Variants of an antibody Fv against cytochrome c'

The target was cytochrome c' from Rubrivivax gelatinosus: QFQKPGDAIEYRQSAFTLIANHFGRVAAMAQGKAPFDAKVAAENIALVSTLSKLPLTAFGPGTDKGHGTEAKPAVWSDAAGFKAAADKFAAAVDKLDAAGKTGDFAQIKAAVGETGGACKGCHDKFKEK

The starting Fv, numbered sequentially along each chain, was: VH: QVQLQESGPGLVKPSETLSLTCTVSGFSINGLLWHWVRQAPGKGLEWLGVILAEEIPLYNTPFTSRLTISVDTSKNQFSLKLSSVTAADTAVYYCARGGLMRLSHWGQGTLVTVSS VL: EIVLTQSPDFQSVTPKEKVTITCRASQSVKGKFHWYQQKPDQSPKLLIKHKSPYNSGIPSRFSGSGSGTDFTLTINSLEAEDAATYYCQQGMFAPLTFGQGTKLEIK

A model of the two together, with the target as the first chain:
Amino acid sequence: QFQKPGDAIEYRQSAFTLIANHFGRVAAMAQGKAPFDAKVAAENIALVSTLSKLPLTAFGPGTDKGHGTEAKPAVWSDAAGFKAAADKFAAAVDKLDAAGKTGDFAQIKAAVGETGGACKGCHDKFKEK
Amino acid sequence: QVQLQESGPGLVKPSETLSLTCTVSGFSINGLLWHWVRQAPGKGLEWLGVILAEEIPLYNTPFTSRLTISVDTSKNQFSLKLSSVTAADTAVYYCARGGLMRLSHWGQGTLVTVSS
Amino acid sequence: EIVLTQSPDFQSVTPKEKVTITCRASQSVKGKFHWYQQKPDQSPKLLIKHKSPYNSGIPSRFSGSGSGTDFTLTINSLEAEDAATYYCQQGMFAPLTFGQGTKLEIK
């Protein structure tokens, strides 16, 4: 799939950075830190939805070290736990995507909260500080 | 040595579909990231989109409804189709390889002119 | 969309001089910032990954600096072969965006 482990690490780091940045724009609106704009929110949510599919395939063998990775060994030693956290994140993003298509602030705000919780839950167990 | 080479018609009529192919040699196309970028004459660079692992495209917003990027692994090629072209789509088109948001290898580019 | 504004658009330069090209982002891009070189009638070439030359084939006279919204490409002791157009590029937000380019010509 990836020719070198470093390619996979760089790929997932880039994807997570984009996810965080685009999700952050929507979260700022949900928190009242930026004006709500339903079109801008939907655009950023669609990007989060597409991008969220990318990094989870890049945790293959040999990608646990180097290139500044912050992934904990638990990603590989507790593969079932990691998959469960990834599935929870994917489900939250699916709800966020659906909320974004409605353009409804209250639905978007609730889905942002759920998605943020899924991000934190995975990071608390599988990401180094 | 990895080489990318664009190919396709150099002239396309307005309202028709611009279709290009990038042939990759010295390197398997499978499971990697493949980009299209264009440059209108005398202008700067404009990223069009990327396709990952033959399956997941990410397109620049203005092109979402008109652009298709696809992969043919049996020929070690990936392709661009841009529908409903106008004179504004006249550009040199580059295929490129790299990370998700960085372009380390570029094809030589091919000029496509949109004209009656 | 992140707009990148380069300065200057064009500069006529003398060999052996130090040349500085700046790029300002419309919002913070946190340092994932790249520079490309495009010589006449050629494809762009990745020159600087983040702050450092992309690989050992890139002359050490090229370096990048900056953070947040303001980034700089520096060419220490310019050589005639460095006549080209230089583009900055951010990779922190989709879509990828490039600056408008800075053309360097030799006096």

All structures and effects on binding described here were computed, and none was measured.

The first variant, heavy-chain p.Leu100Gln with p.Met101Phe, was about as likely to bind as the starting design, by the model. In CDR-H3, Leu100 had rested against target Ser14, Ala15 and Leu18, whereas glutamine reached target Glu10 and hydrogen-bonded to Gln13 and, through a backbone contact, Ser14. Phe101 kept methionine's contact with target Leu18 and added Ser14. The new bonds may have offset the lost nonpolar packing. The starting design remained the template, the best design so far and the basis for the next variant.

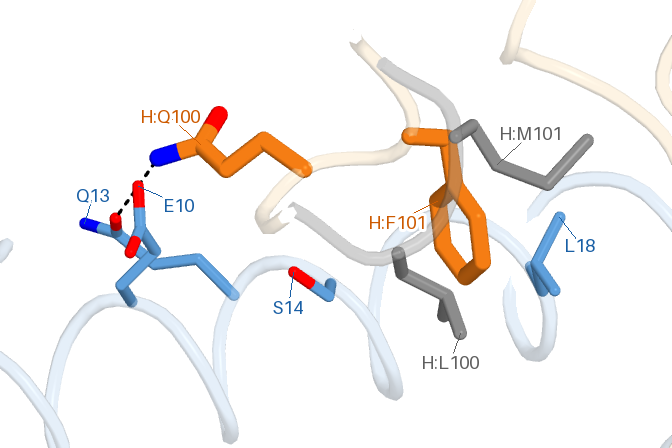
Heavy-chain p.Leu100Gln and p.Met101Phe near target Glu10, Gln13, Ser14 and Leu18, with the old binder overlaid on the new pose, old side chains gray, new ones orange and target residues blue. The close-ups each come from a single predicted structure, whose polar contacts are dashed; the description keeps to bonds found in a majority of the models.

Heavy-chain p.Phe27Asn with light-chain p.Phe93Arg was computed to be unfavorable and was dropped. Asn27, in CDR-H1, traded packing against target Gln3 for a hydrogen bond to Asp7. In CDR-L3, Phe93 had lain across target Asn21, His22 and Arg25, but arginine only grazed Asn21, perhaps repelled by the like charge of Arg25. The Fv shifted, and heavy-chain Leu52 and Ile56 both left target Leu54.

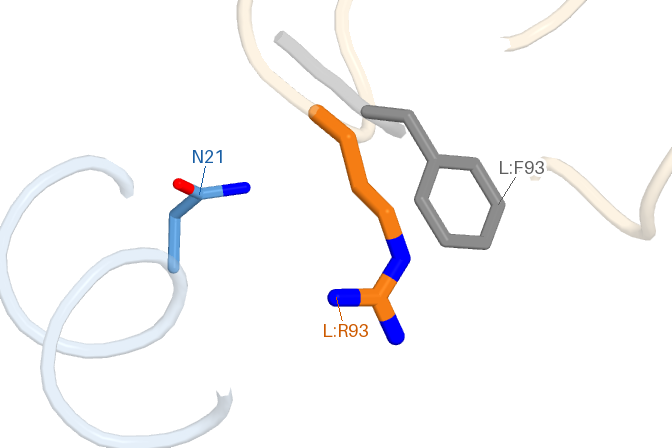
Light-chain p.Phe93Arg beside target Asn21, with the old binder overlaid on the new pose.

Combining heavy-chain p.Pro57Ser and p.Arg102Tyr with light-chain p.Lys32Tyr made binding more likely, by the model, and gave a new template. Arg102 had formed a salt bridge with target Glu10. Tyrosine both hydrogen-bonded to that glutamate and packed against it, while light-chain framework Lys49 took over the salt bridge. Ser57 lost proline's faint contact with target Thr50, and Tyr32 brushed target Gln13, Ser14 and Thr17. Fuller engagement of Glu10 is a plausible explanation, although no mutation was tested alone.

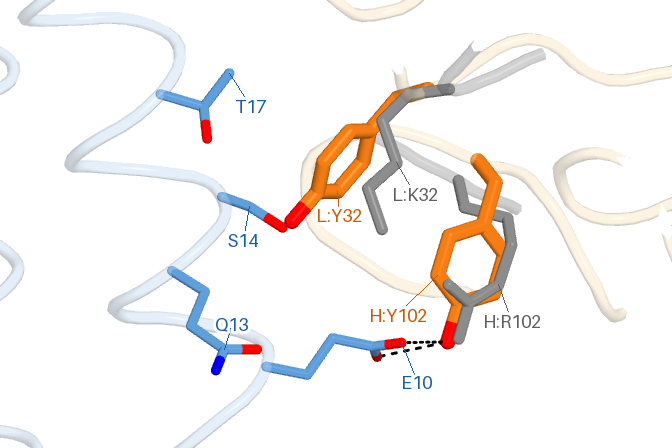
Heavy-chain p.Arg102Tyr and light-chain p.Lys32Tyr with target Glu10, Gln13, Ser14 and Thr17.

Heavy-chain p.Gly31Ala with light-chain p.Ala94Tyr was computed to be slightly favorable, and both were carried forward. Tyr94 retained the backbone hydrogen bond to target His22 and the contact with Leu47, and its larger side chain also reached Leu18, possibly covering more nonpolar surface. Ala31 scarcely met target Gln1. Elsewhere, heavy-chain Leu58 settled against target Thr50 and Leu51, but light-chain Gln27 lost its hydrogen bond to target Arg25.

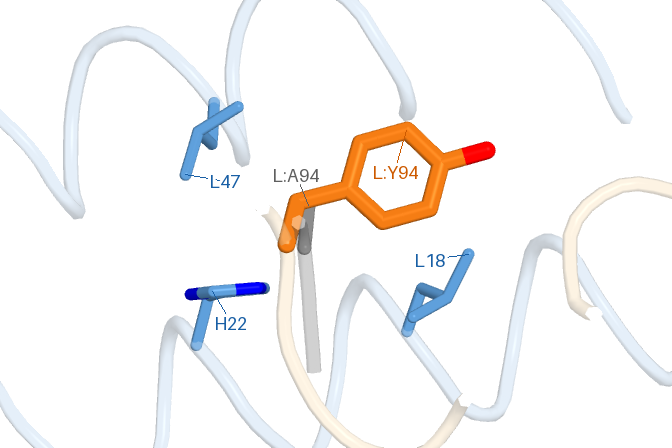
Light-chain p.Ala94Tyr with target Leu18, His22 and Leu47.

The heavy-chain mutations p.Phe27Gln, p.Leu58Thr and p.Met101Leu together were computed to be neutral, so the template stood. Gln27 had only a weak contact with target Gln3. Thr58 merely skimmed target Leu47, where leucine had covered Leu47, Thr50 and Leu51, and Leu101 held target Ser14 and Leu18 but gave up Thr17. A new backbone hydrogen bond between heavy-chain Leu52 and target Tyr11 may have partly compensated.

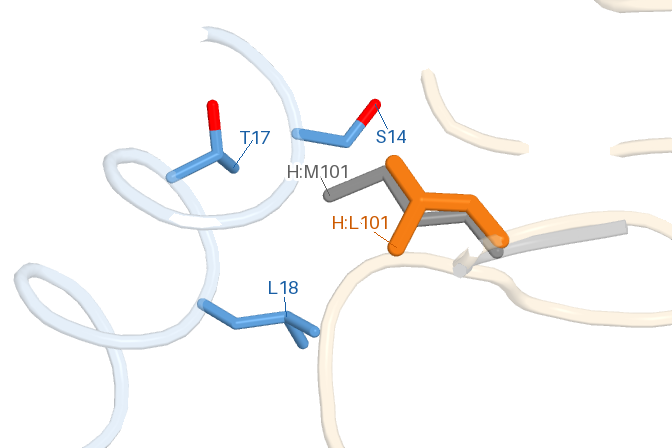
Heavy-chain p.Met101Leu with target Ser14, Thr17 and Leu18.

With heavy-chain p.Leu52Ile and light-chain p.Met92Phe, the Fv was more likely to bind, by the model, and became the template. In CDR-H2, Ile52 added target Tyr11 to the existing contact with Leu54. Phe92 preserved the packing and backbone hydrogen bond at target Asn21 and extended to Thr17. Heavy-chain Ile56 and Leu100 also closed onto target Leu54, suggesting a tighter hydrophobic cluster.

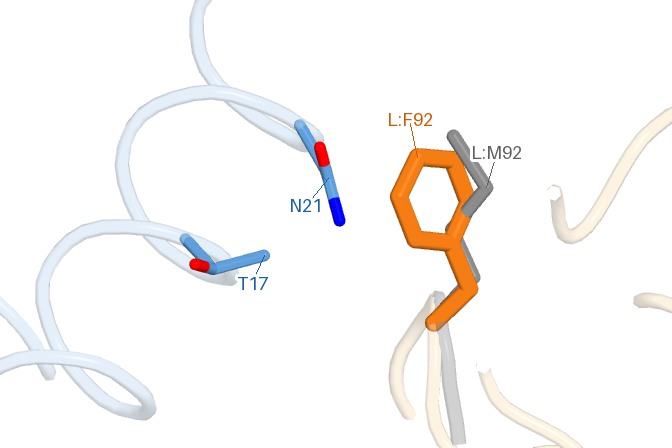
Light-chain p.Met92Phe with target Thr17 and Asn21.

Heavy-chain p.Ile52Val and p.Ser57Asn left the modelled likelihood of binding about the same and were not kept. The smaller Val52 still lay against target Leu54, and a backbone hydrogen bond replaced its packing against Tyr11. Asn57, like serine, hardly reached target Thr50.

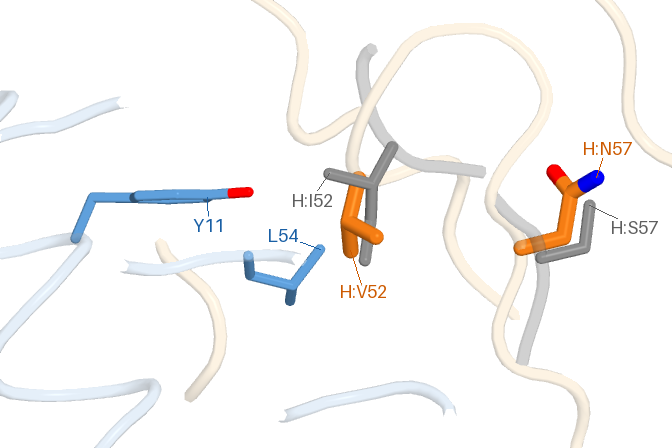
Heavy-chain p.Ile52Val and p.Ser57Asn with target Tyr11 and Leu54.

A variant carrying heavy-chain p.Glu55Asn and p.Leu100Val plus light-chain p.Phe93Tyr was far less likely to bind, by the model, and was discarded. Leu100 had spanned target Tyr11, Ser14, Ala15, Leu18 and Leu54. In a shifted pose, the shorter valine met only Ser14, Thr17 and Leu18. Tyr93 lost target His22 and kept just marginal contact with Asn21 and Arg25, while position 55 had no stable contact before or after. Valine's reduced reach may have unseated the Fv, but its effect was not isolated.

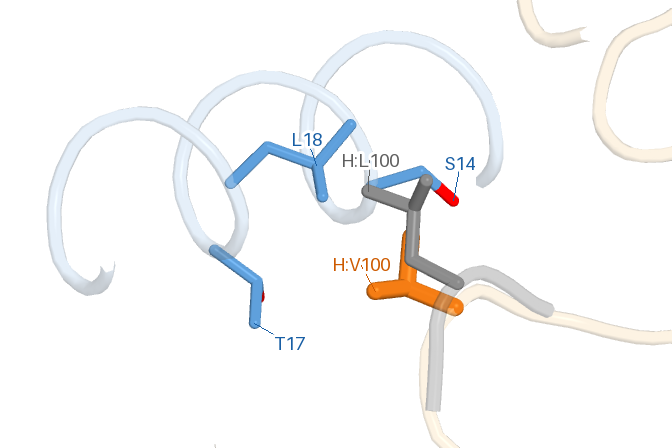
Heavy-chain p.Leu100Val near target Ser14, Thr17 and Leu18, with the old binder overlaid on the new pose.

Pairing heavy-chain p.Leu100Asn with light-chain p.Phe92Met was computed to be strongly unfavorable, and the template was retained. The Fv could not be placed reliably, so its new contacts were unknown. Earlier templates had accommodated Met92, which casts suspicion on Asn100. Asparagine may be too polar for the patch that leucine covered and too short to bond as glutamine had.

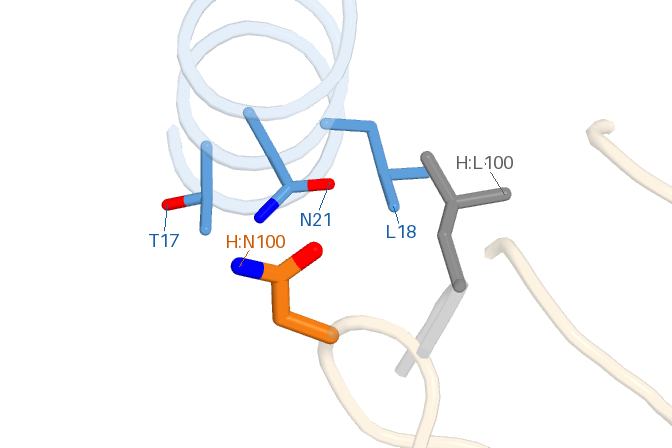
Heavy-chain p.Leu100Asn near target Thr17, Leu18 and Asn21, with the old binder overlaid on the new pose.

Heavy-chain p.Phe27Leu with light-chain p.Tyr32Asp and p.Phe92Ser was computed to be favorable, and all three entered the template. Leu27 maintained the contact with target Gln3. Asp32 and Ser92 both gave up packing against target Thr17, and Ser92 held Asn21 only through the backbone hydrogen bond. These local losses do not explain the gain. It may instead reflect restored contacts between heavy-chain Leu58 and target Leu47, and between light-chain Gln27 and target Arg25.

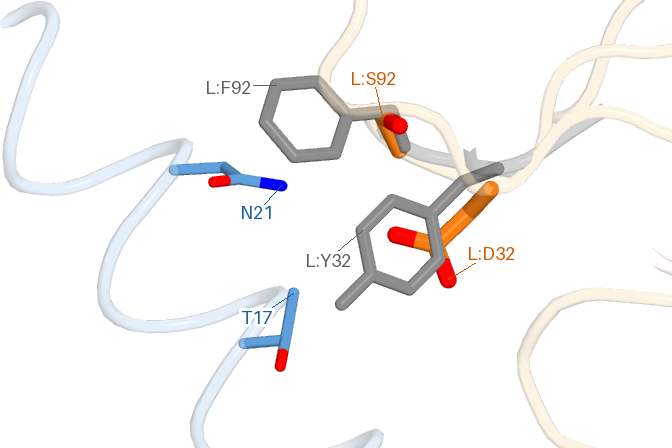
Light-chain p.Phe92Ser and p.Tyr32Asp with target Thr17 and Asn21.

Introducing heavy-chain p.Leu58Phe and p.Tyr102Asn with light-chain p.Ser92Arg made binding far less likely, by the model, and none was adopted. Phe58 touched the same target residues as leucine, and Arg92 added packing and a hydrogen bond at target Asn21. Asn102, however, lost target Glu10 entirely, and heavy-chain Ile56, Leu100 and Met101 each shed some packing. The loss at Glu10 may have mattered, though the two bulkier side chains could also have disturbed the fit.

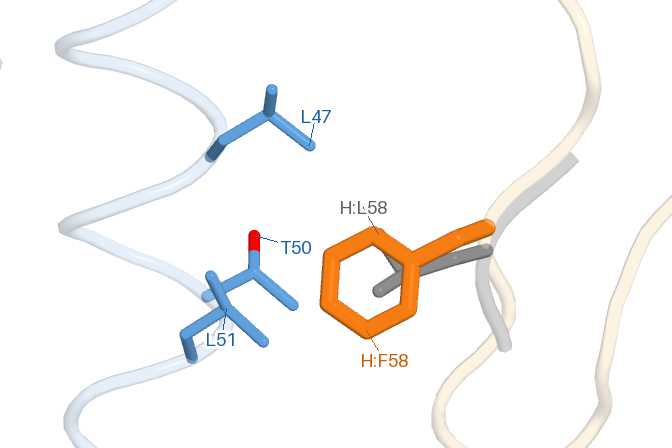
Heavy-chain p.Leu58Phe with target Leu47, Thr50 and Leu51.

Light-chain p.Gly91Ser, p.Ser92His and p.Phe93Ser were together computed to be slightly unfavorable, leaving the template unchanged. Position 91 stayed at the fringe of target Leu18. Ser93 hydrogen-bonded to target Arg25 but lacked the ring's broad packing across Asn21, His22 and Arg25. His92 gained packing and a hydrogen bond at target Asn21, which may have softened the loss.

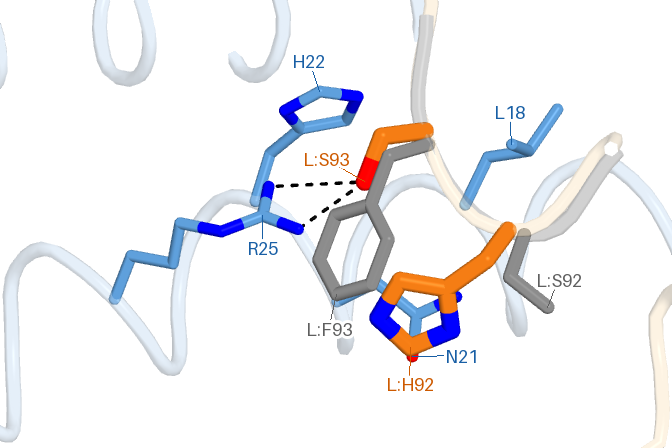
Light-chain p.Phe93Ser and p.Ser92His with target Leu18, Asn21, His22 and Arg25.

The variant with heavy-chain p.Tyr102Arg and light-chain p.Phe93Pro was less likely to bind, by the model, and was set aside. Proline contacted the same target residues as phenylalanine, while Arg102 exchanged tyrosine's hydrogen bond and packing at target Glu10 for a salt bridge. This was consistent with a preference for tyrosine, although proline's constraint on the backbone could also have contributed.

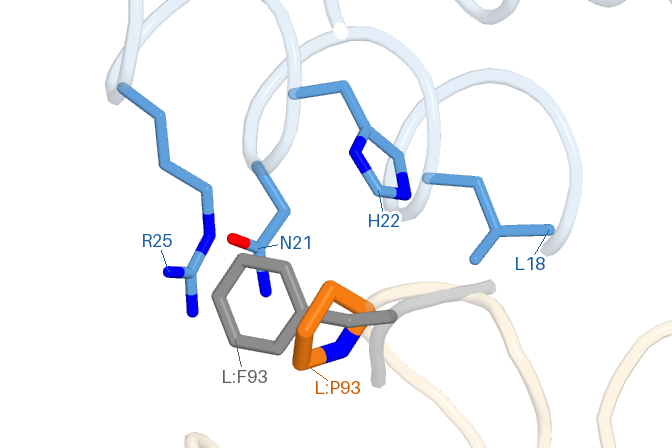
Light-chain p.Phe93Pro with target Leu18, Asn21, His22 and Arg25.

Heavy-chain p.Ser57Ala and p.Leu58Ile with light-chain p.Phe93Tyr made no appreciable difference to predicted binding and were not carried forward. Ala57 grazed target Thr50, and Ile58 kept Thr50 and Leu51 but lost Leu47. Tyr93 reproduced phenylalanine's packing, suggesting that it had not by itself caused the large loss when it accompanied heavy-chain Val100.

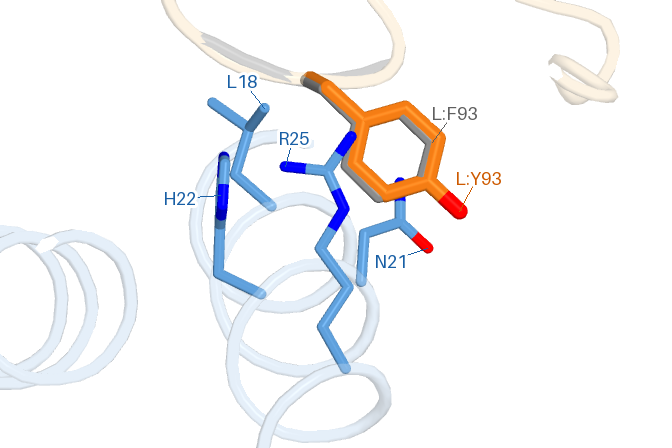
Light-chain p.Phe93Tyr with target Leu18, Asn21, His22 and Arg25.

The best design overall carried heavy-chain p.Phe27Leu, p.Gly31Ala, p.Leu52Ile, p.Pro57Ser and p.Arg102Tyr, and light-chain p.Lys32Asp, p.Met92Ser and p.Ala94Tyr. By the model, it was far more likely to bind than the starting Fv, and its interface was predicted with confidence.

Its sequence was: VH: QVQLQESGPGLVKPSETLSLTCTVSGLSINALLWHWVRQAPGKGLEWLGVIIAEEISLYNTPFTSRLTISVDTSKNQFSLKLSSVTAADTAVYYCARGGLMYLSHWGQGTLVTVSS VL: EIVLTQSPDFQSVTPKEKVTITCRASQSVKGDFHWYQQKPDQSPKLLIKHKSPYNSGIPSRFSGSGSGTDFTLTINSLEAEDAATYYCQQGSFYPLTFGQGTKLEIK

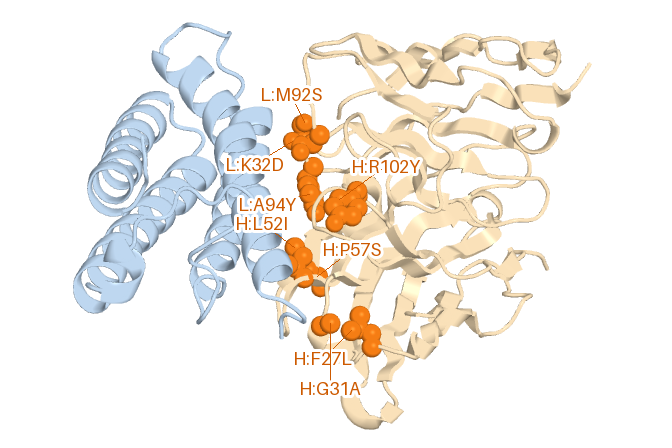
The final complex, with the target pale blue, the Fv pale orange and side chains that differ from the start as orange spheres.

Taken together, the predictions favored nonpolar coverage of the target's helices, with the caveat that every mutation was tried alongside others. Heavy-chain Leu100, Met101, Leu33, Ile52 and Ile56 covered the surface around target Tyr11, Leu18 and Leu54, and heavy-chain Leu58 extended this to Leu47, Thr50 and Leu51. Target Glu10 appeared best served by heavy-chain Tyr102, with light-chain Lys49 supplying the charge. In the light chain, the predictions favored an aromatic ring at 93 against target Asn21, His22 and Arg25, and more tentatively tyrosine at 94. Serine sufficed at 92, where the hydrogen bond to target Asn21 involved the backbone.

The substitutions to avoid, judging from the variants computed to be unfavorable, were valine or asparagine at heavy-chain 100, asparagine or arginine at heavy-chain 102, and arginine, serine or proline at light-chain 93.